Scientist: The target is the O-acetyl-ADP-ribose deacetylase from Schleiferilactobacillus, and the binder is a 77-residue minibinder.

Target sequence: MNYHEEVQDLFDAPAAYVLAHCIAADVGMGAGIALTFRRKYPEMPGAVLDAEPAIGDAVRYTAPDGRVIYNLITKGSSYQKPLRSDFEASLRTLKKEMLAQHETHLAIPLIGAGLDRLDWRESAPFIQELFADTDVDIMVCRLK

Starting design: SIEYAAEKVAERLRKYAKEHKDEDYKETYKPLAEILYDLYQVGSPEDKEFIRNIIKQLAESDNKYLRKAAKEQLKKV

The predicted pose of the binder on its target:
């Protein structure tokens, strides 16, 4: 497992990278980076709704341009804050699905840290430990 | 497809309206209605007409929050 943090636009990640972000099961994607995902991939919210998302899911979407995006379902409604255990459950589902799909490169923002108020100082070590037994390259993207 | 994505969003909006949940307009009805407009903007002329008709139907909802959210998007389409 390789883990690195970069000053980089998530959406410019090299083509080998699948992307992931956190959303609620109501799939509104109305704020933060989820809104950016909604605007760049306007068919994705409907596809996620069609999958009948539940807390702990990682809903995989393939965009028309070939980009794979995982929608981590960490809470039931957009106005809620996720439980850490639900955030961690969705990440375990992400790992399982990436391995099943033979995906070896993951690009993420500081997931859970912004509007969801999960402490990145706890989340980053969890992610590293979760993927430690894999050959996955994890790039954390931030703009500054 | 764009039309299929719009149908799934409309289904969720109708479900919320039917269930009469305590609504946070800014967190539920508004963002889902905005997704219909996002799809409208990238759709073909046929998709645009399909989505316009969906928004018109939602704007006649008995639920005041869904009606408000749909009418805001109807102004744009």
């Amino acid at each position: 497992m390789n883990y690195h943090e970069e000053v980089q636009d998530l959406f410019d990640a090299p083509a080998a990278y699948v992307l992931a972000h956190c959303i609620a099961a109501d799939v509104g994607m109305g704020a933060g980076i989820a809104l950016t995902f909604r605007r760049k991939y306007p068919e994705m919210p409907g596809a996620v709704l069609d999958a009948e998302p539940a807390i702990g899911d990682a809903v995989r979407y393939t965009a028309p341009d070939g980009r794979v995006i995982y929608n981590l379902i960490t809470k039931g409604s957009s106005y809620q804050k996720p439980l850490r255990s639900d955030f961690e459950a969705s990440l375990r589902t992400l790992k399982k699905e990436m391995l099943a799909q033979h995906e070896t490169h993951l690009a993420i923002p500081l997931i859970g840290a912004g509007l969801d108020r999960l402490d990145w100082r706890e989340s980053a070590p969890f992610i590293q430990e979760l993927f430690a037994d894999t050959d996955v390259d994890i790039m954390v993207c931030r703009l500054k | 497809s764009i039309e299929y994505a719009a149908e799934k969003v409309a289904e969720r909006l109708r479900k919320y309206a039917k269930e009469h949940k305590d609504e946070d307009y800014k967190e539920t009805y508004k963002p889902l209605a905005e997704i219909l407009y996002d799809l409208y903007q990238v759709g073909s002329p046929e998709d645009k007409e399909f989505i316009r008709n969906i928004i018109k139907q939602l704007a006649e909802s008995d639920n005041k929050y869904l009606r408000k959210a749909a009418k805001e998007q109807l102004k744009k389409v």

How do they fit together?

Colleague: Every structure and binding effect here is computed, not measured. The binder's first helix lies along target E43, G46, L49 and D50, with its K8 forming a salt bridge to D50. Its second helix covers target P42 and P45, offers E34 and D38 to target R38, and reaches the loops carrying G28 and Y79.

Scientist: Binder L32, in the second helix, only grazes target D26, V27 and G28. Is binding worse or better with L32R?

Colleague: Far worse, by prediction. The arginine rests against target D26, forming a salt bridge and a hydrogen bond to its backbone. Those contacts don't explain the loss; perhaps leucine supports the binder's own packing.

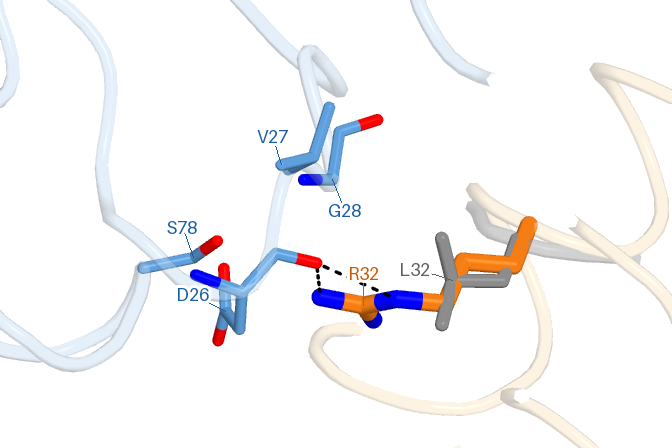
Binder L32R near target D26, V27 and G28, with the old side chain gray, the new one orange and target residues blue. Here and below, any dashes link polar atoms that lie close in one sampled model; a bond that most other predictions lack is treated as absent in the text.

Scientist: Binder D38, in the same helix, has a salt bridge with target R38. Claim: the D38Y variant and the starting design bind about equally. True or false?

Colleague: False; predicted binding is far worse. No reliable bound arrangement emerges. Tyrosine removes the negative charge, which probably matters beside an arginine.

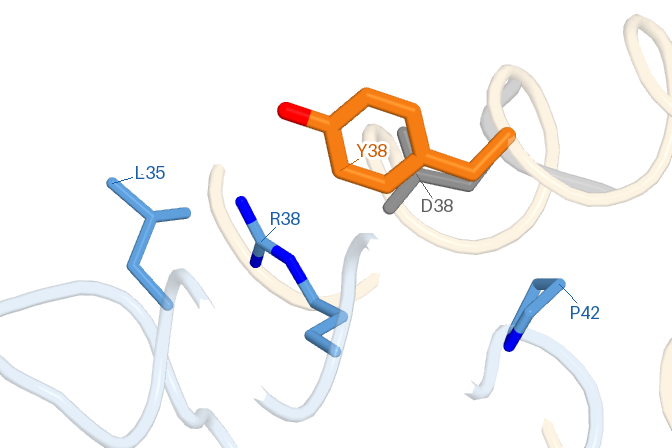
Binder D38Y near target L35, R38 and P42.

Scientist: Would D38P, at that same salt bridge, be a step backward?

Colleague: Yes, a large one in the prediction, and the binder's placement is again uncertain. Proline has no charge and may also distort the helix.

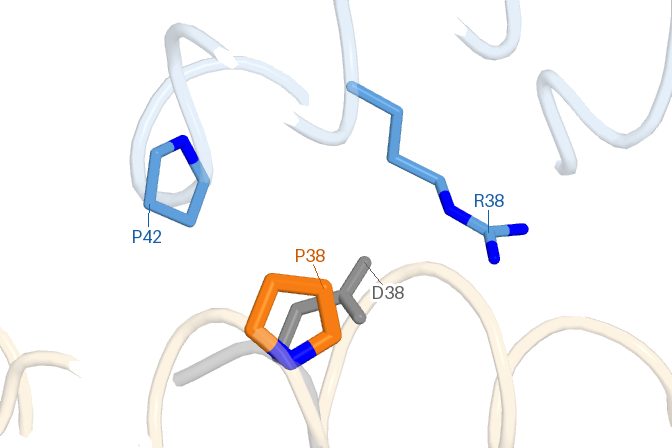
Binder D38P, overlaid on the earlier design's pose, near target R38 and P42.

Scientist: Back to binder L32 and its faint contact with the target's D26 loop. Is L32T predicted to strengthen or weaken binding?

Colleague: To weaken it. Threonine just brushes target G28. Binder R12 and Y16 gain contacts with target D26, and binder D24 with Y79, but binder A5 leaves target E43 and binder P31 leaves G28. A smaller, polar residue may let the helices shift.

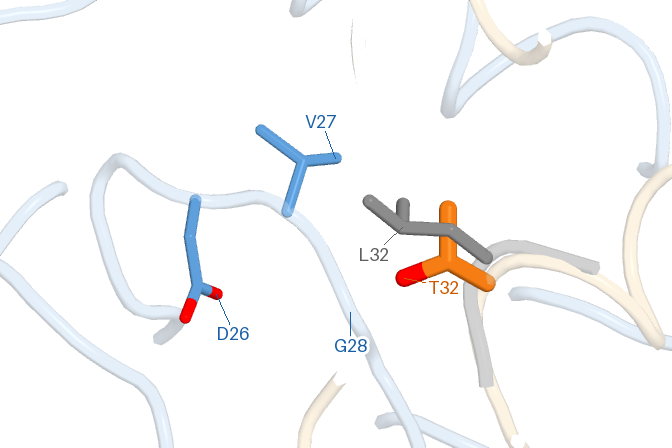
Binder L32T near target D26, V27 and G28.

Scientist: Does binding survive intact if D38M replaces the aspartate paired with target R38?

Colleague: No, it is expected to weaken. Methionine lies against target R38 and R39, and binder S1 gains a backbone hydrogen bond to target E43. These apparently cannot make up for the salt bridge.

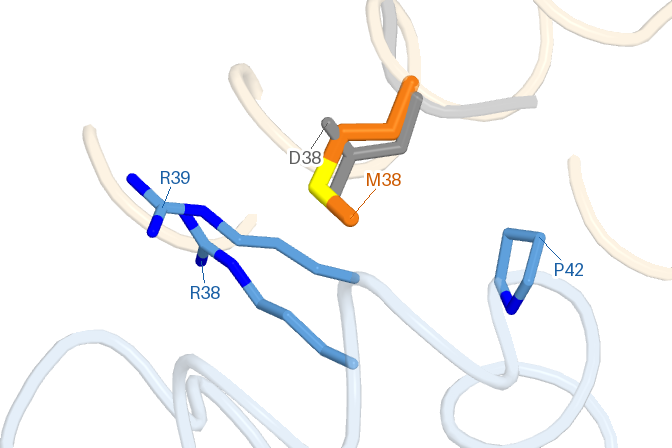
Binder D38M near target R38, R39 and P42.

Scientist: Binder V9, in the first helix, lightly touches target G46 and L49. Assuming V9E were built, would it beat the starting design?

Colleague: Probably not; it is predicted to fall far short, with no convincing docked position. A charge is likely costly against this nonpolar patch.

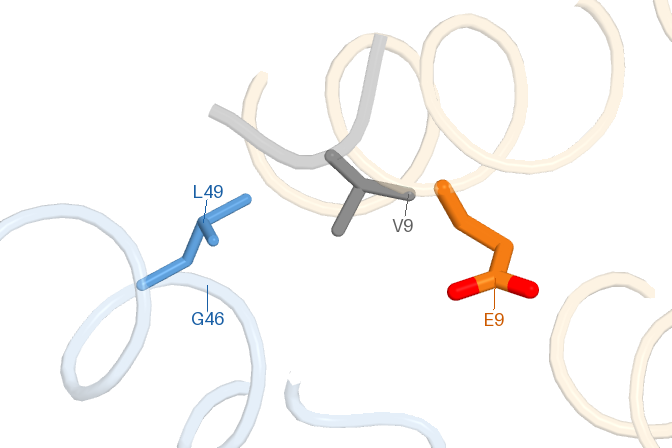
Binder V9E near target G46 and L49.

Scientist: Is binding worse or better with L32N, replacing the leucine that skims target D26, V27 and G28?

Colleague: Far worse in the model, and no dependable complex forms. Arginine, threonine and asparagine all lose here, suggesting a need for hydrophobic bulk despite the scant target contact.

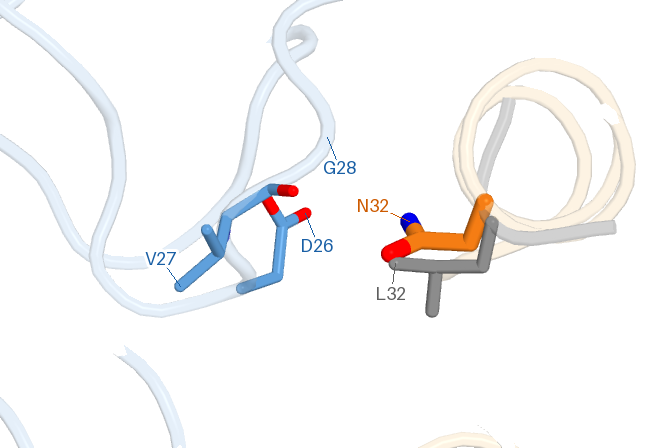
Binder L32N near target D26, V27 and G28.

Scientist: Claim: D38G, which strips away the side chain facing target R38, leaves binding about equal. True or false?

Colleague: False; computed binding is far worse, with the placement unresolved. Glycine cannot form the salt bridge and may loosen the helix too.

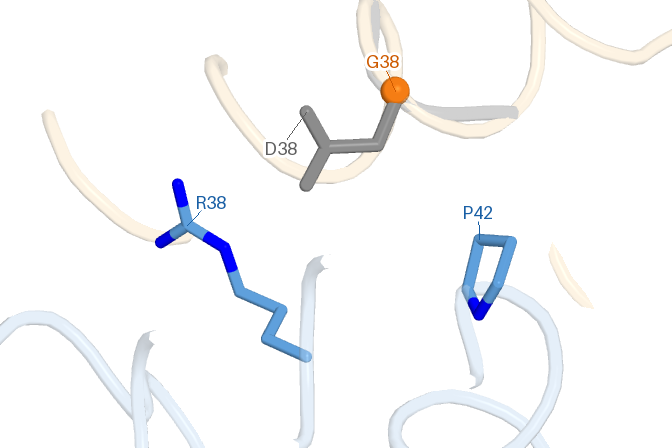
Binder D38G, overlaid on the earlier design's pose, near target R38 and P42.

Scientist: Binder I2, at the start of the first helix, rests on target E43 and hydrogen-bonds to it through its backbone. Would I2N be a step backward?

Colleague: Yes, predicted binding worsens sharply. The backbone bond stays and binder T28 gains a hydrogen bond to target D26, but position 2 no longer packs against E43. That nonpolar contact seems important.

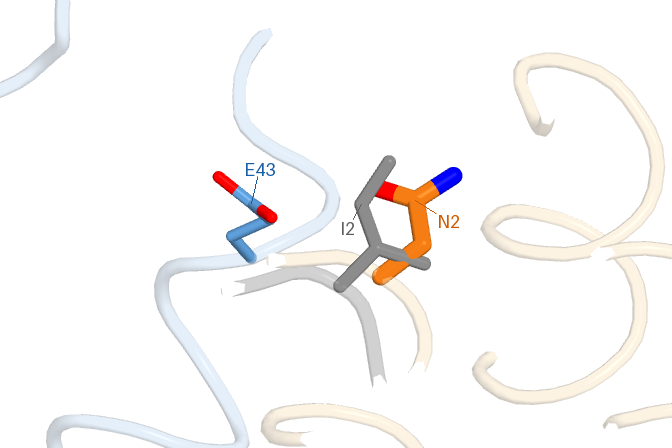
Binder I2N near target E43.

Scientist: Is D38E, again at the partner of target R38, predicted to strengthen or weaken binding?

Colleague: To strengthen it, so this variant becomes the best design so far. Glutamate keeps the salt bridge that the uncharged replacements give up. Its extra carbon may ease the reach, and it generally suits helices better than aspartate.

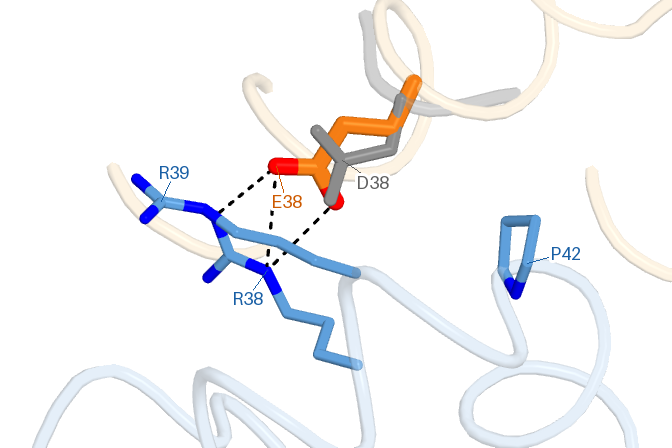
Binder D38E near target R38, R39 and P42.

Scientist: With D38E carried forward, does binding survive I2R, replacing the isoleucine that lies on target E43?

Colleague: No, it weakens in the prediction. Arginine packs against E43 and forms a salt bridge, but the backbone hydrogen bond goes. Binder V9 settles onto target L49, while binder V42 loses target P42. Taken with asparagine, this suggests isoleucine's nonpolar shape fits better than a polar group.

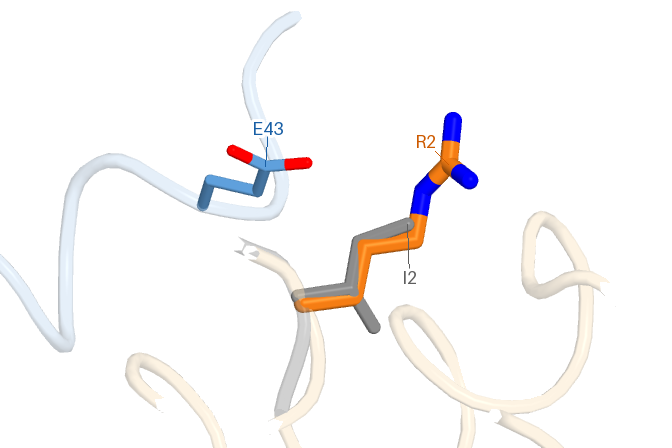
Binder I2R near target E43.

Scientist: Binder P31, in the second helix, sits against target G28. Assuming P31N were built, would it beat the best design so far?

Colleague: Most likely, yes; predicted binding improves, and it is carried forward with D38E. Asparagine still sits against G28. Binder R12 gains a hydrogen bond to target L49's backbone and a salt bridge with E52, and binder Y16 touches target D26, though binder E27 loses Y79. Exchanging proline for a small neutral residue may let the binder settle more favorably.

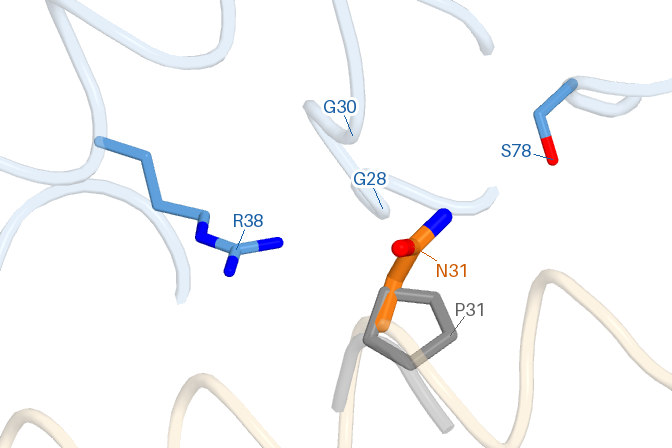
Binder P31N near target G28, G30, R38 and S78.

Scientist: Binder E60, in the third helix, has no lasting target contact. Is binding worse or better with E60K?

Colleague: Neither; predicted binding is about the same, so E60 stays. Lysine makes no steady contact either, which probably explains why reversing the charge matters little.

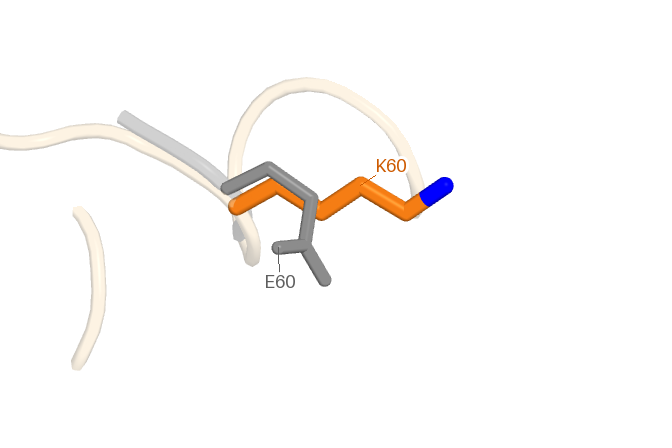
Binder E60K, with no target residue close enough to draw.

Scientist: Binder R12, in the first helix, packs on target L49, bonds to its backbone and pairs with E52. Claim: R12M and the best design so far bind about equally. True or false?

Colleague: False; the variant is expected to bind worse. Methionine keeps the packing on L49 but loses both polar interactions, so arginine's charged tip appears to contribute.

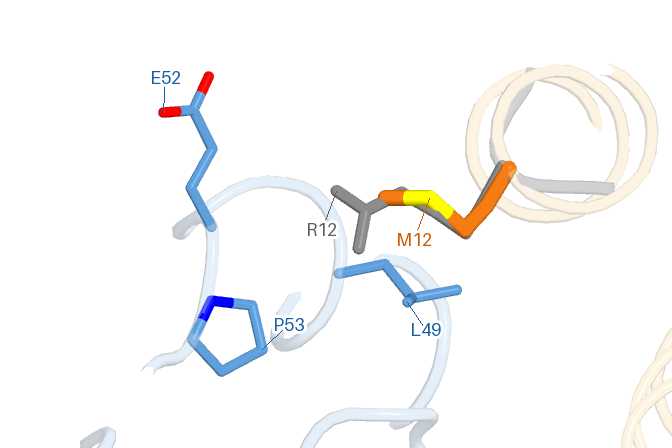
Binder R12M near target L49, E52 and P53.

Scientist: Binder Y25, in a loop, leans on target S77 and Y79. Would Y25W be a step backward?

Colleague: No, the prediction is more like standing still, and Y25 stays. Tryptophan leans on target D26 instead, perhaps trading one contact for another of similar worth.

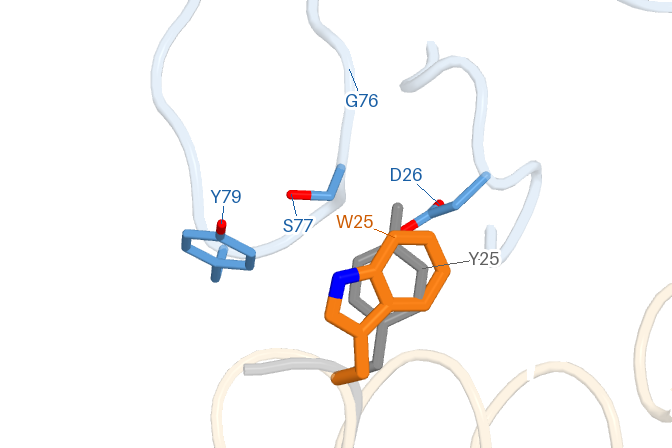
Binder Y25W near target D26, G76, S77 and Y79.

Scientist: Binder K68, in the fourth helix, makes no consistent target contact. Is K68E predicted to strengthen or weaken binding?

Colleague: Neither; predicted binding hardly moves, and K68 is kept. Glutamate also finds no partner, presumably being too far from the interface.

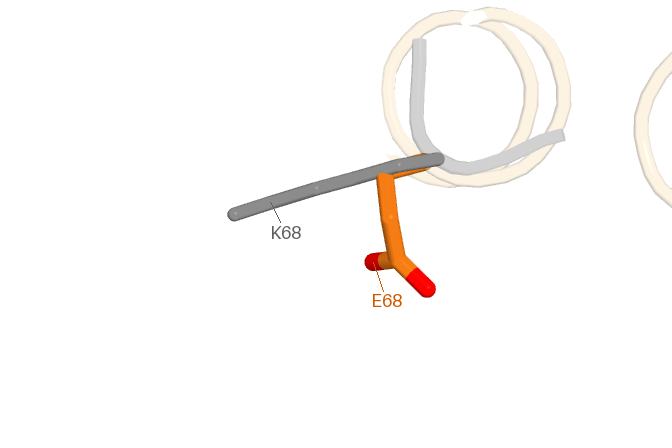
Binder K68E, with no target residue close enough to draw.

Scientist: Binder D24, in the loop, touches target Y79. Does binding survive D24Y intact?

Colleague: Yes, intact in the model, but with no gain, so D24 stays. Tyrosine also touches Y79, and this contact seems to accept quite different side chains.

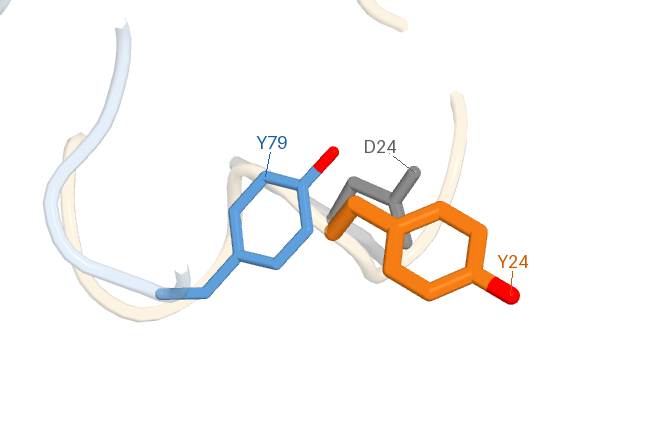
Binder D24Y near target Y79.

Scientist: Binder N31 rests on target G28. Assuming N31E were built, would it beat the best design so far?

Colleague: Probably not; it is predicted to fall short. Glutamate contacts target G28 and G30 and hydrogen-bonds to S78, but it brings negative charge close to D26. That repulsion, which neutral asparagine avoids, plausibly outweighs the added contacts.

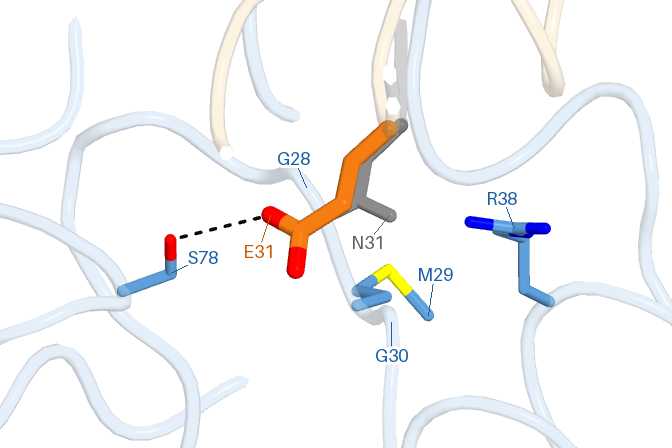
Binder N31E near target G28, G30, R38 and S78.

Scientist: Binder L39, in the second helix, nestles against target P42 and E43. Is binding worse or better with L39W?

Colleague: Far worse, as computed. Tryptophan contacts target P42 and G46 and hydrogen-bonds to P42's backbone. However, binder I2 and A5 lose target E43, and binder K8 loses G46. The large ring probably pries the first helix away.

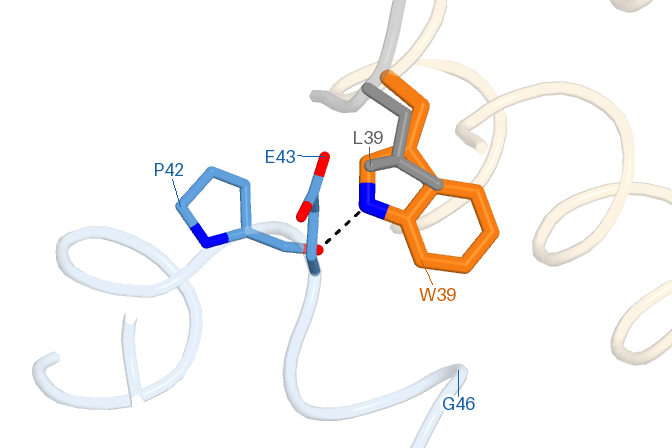
Binder L39W near target P42, E43 and G46.

Scientist: Which design comes out best overall?

Colleague: The one carrying D38E and P31N. It is predicted to bind far better than the start, with a confidently modelled interface.

Final design: SIEYAAEKVAERLRKYAKEHKDEDYKETYKNLAEILYELYQVGSPEDKEFIRNIIKQLAESDNKYLRKAAKEQLKKV

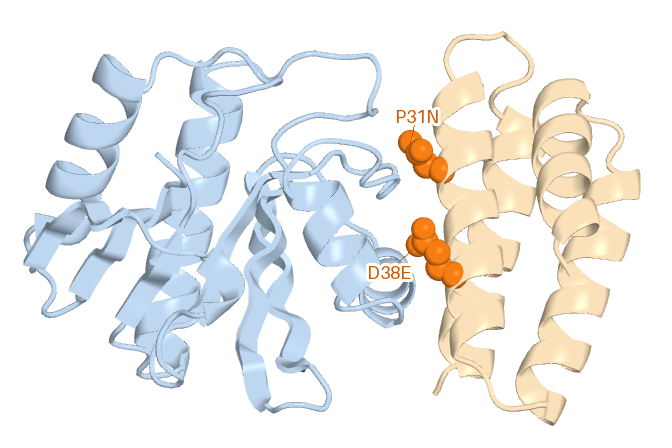
The final complex, with the target pale blue, the binder pale orange and the side chains at binder positions 31 and 38 as orange spheres.

Scientist: So what does this target want from a binder?

Colleague: The predictions favor an acid at binder position 38, preferably glutamate, facing target R38, and arginine at 12, reaching target L49 and E52. They favor nonpolar side chains of moderate size at binder I2 and L39 around target E43, at V9 against target L49, and at L32. Near target D26 and G28, binder position 31 does best with neutral asparagine among the residues tried.

Binder Y4 and K8 at target D50, E34 and I35 at target R38, and V42 at target P42 complete the main interface, though none is varied. Binder positions 24, 25, 60 and 68 tolerate their replacements without benefit.

The predictions argue against losing the charge at binder 12 or 38, polar residues at 2, 9 or 32, an acid at 31 and a bulky ring at 39. Even a new salt bridge can accompany weaker predicted binding when it replaces a well-fitted nonpolar side chain.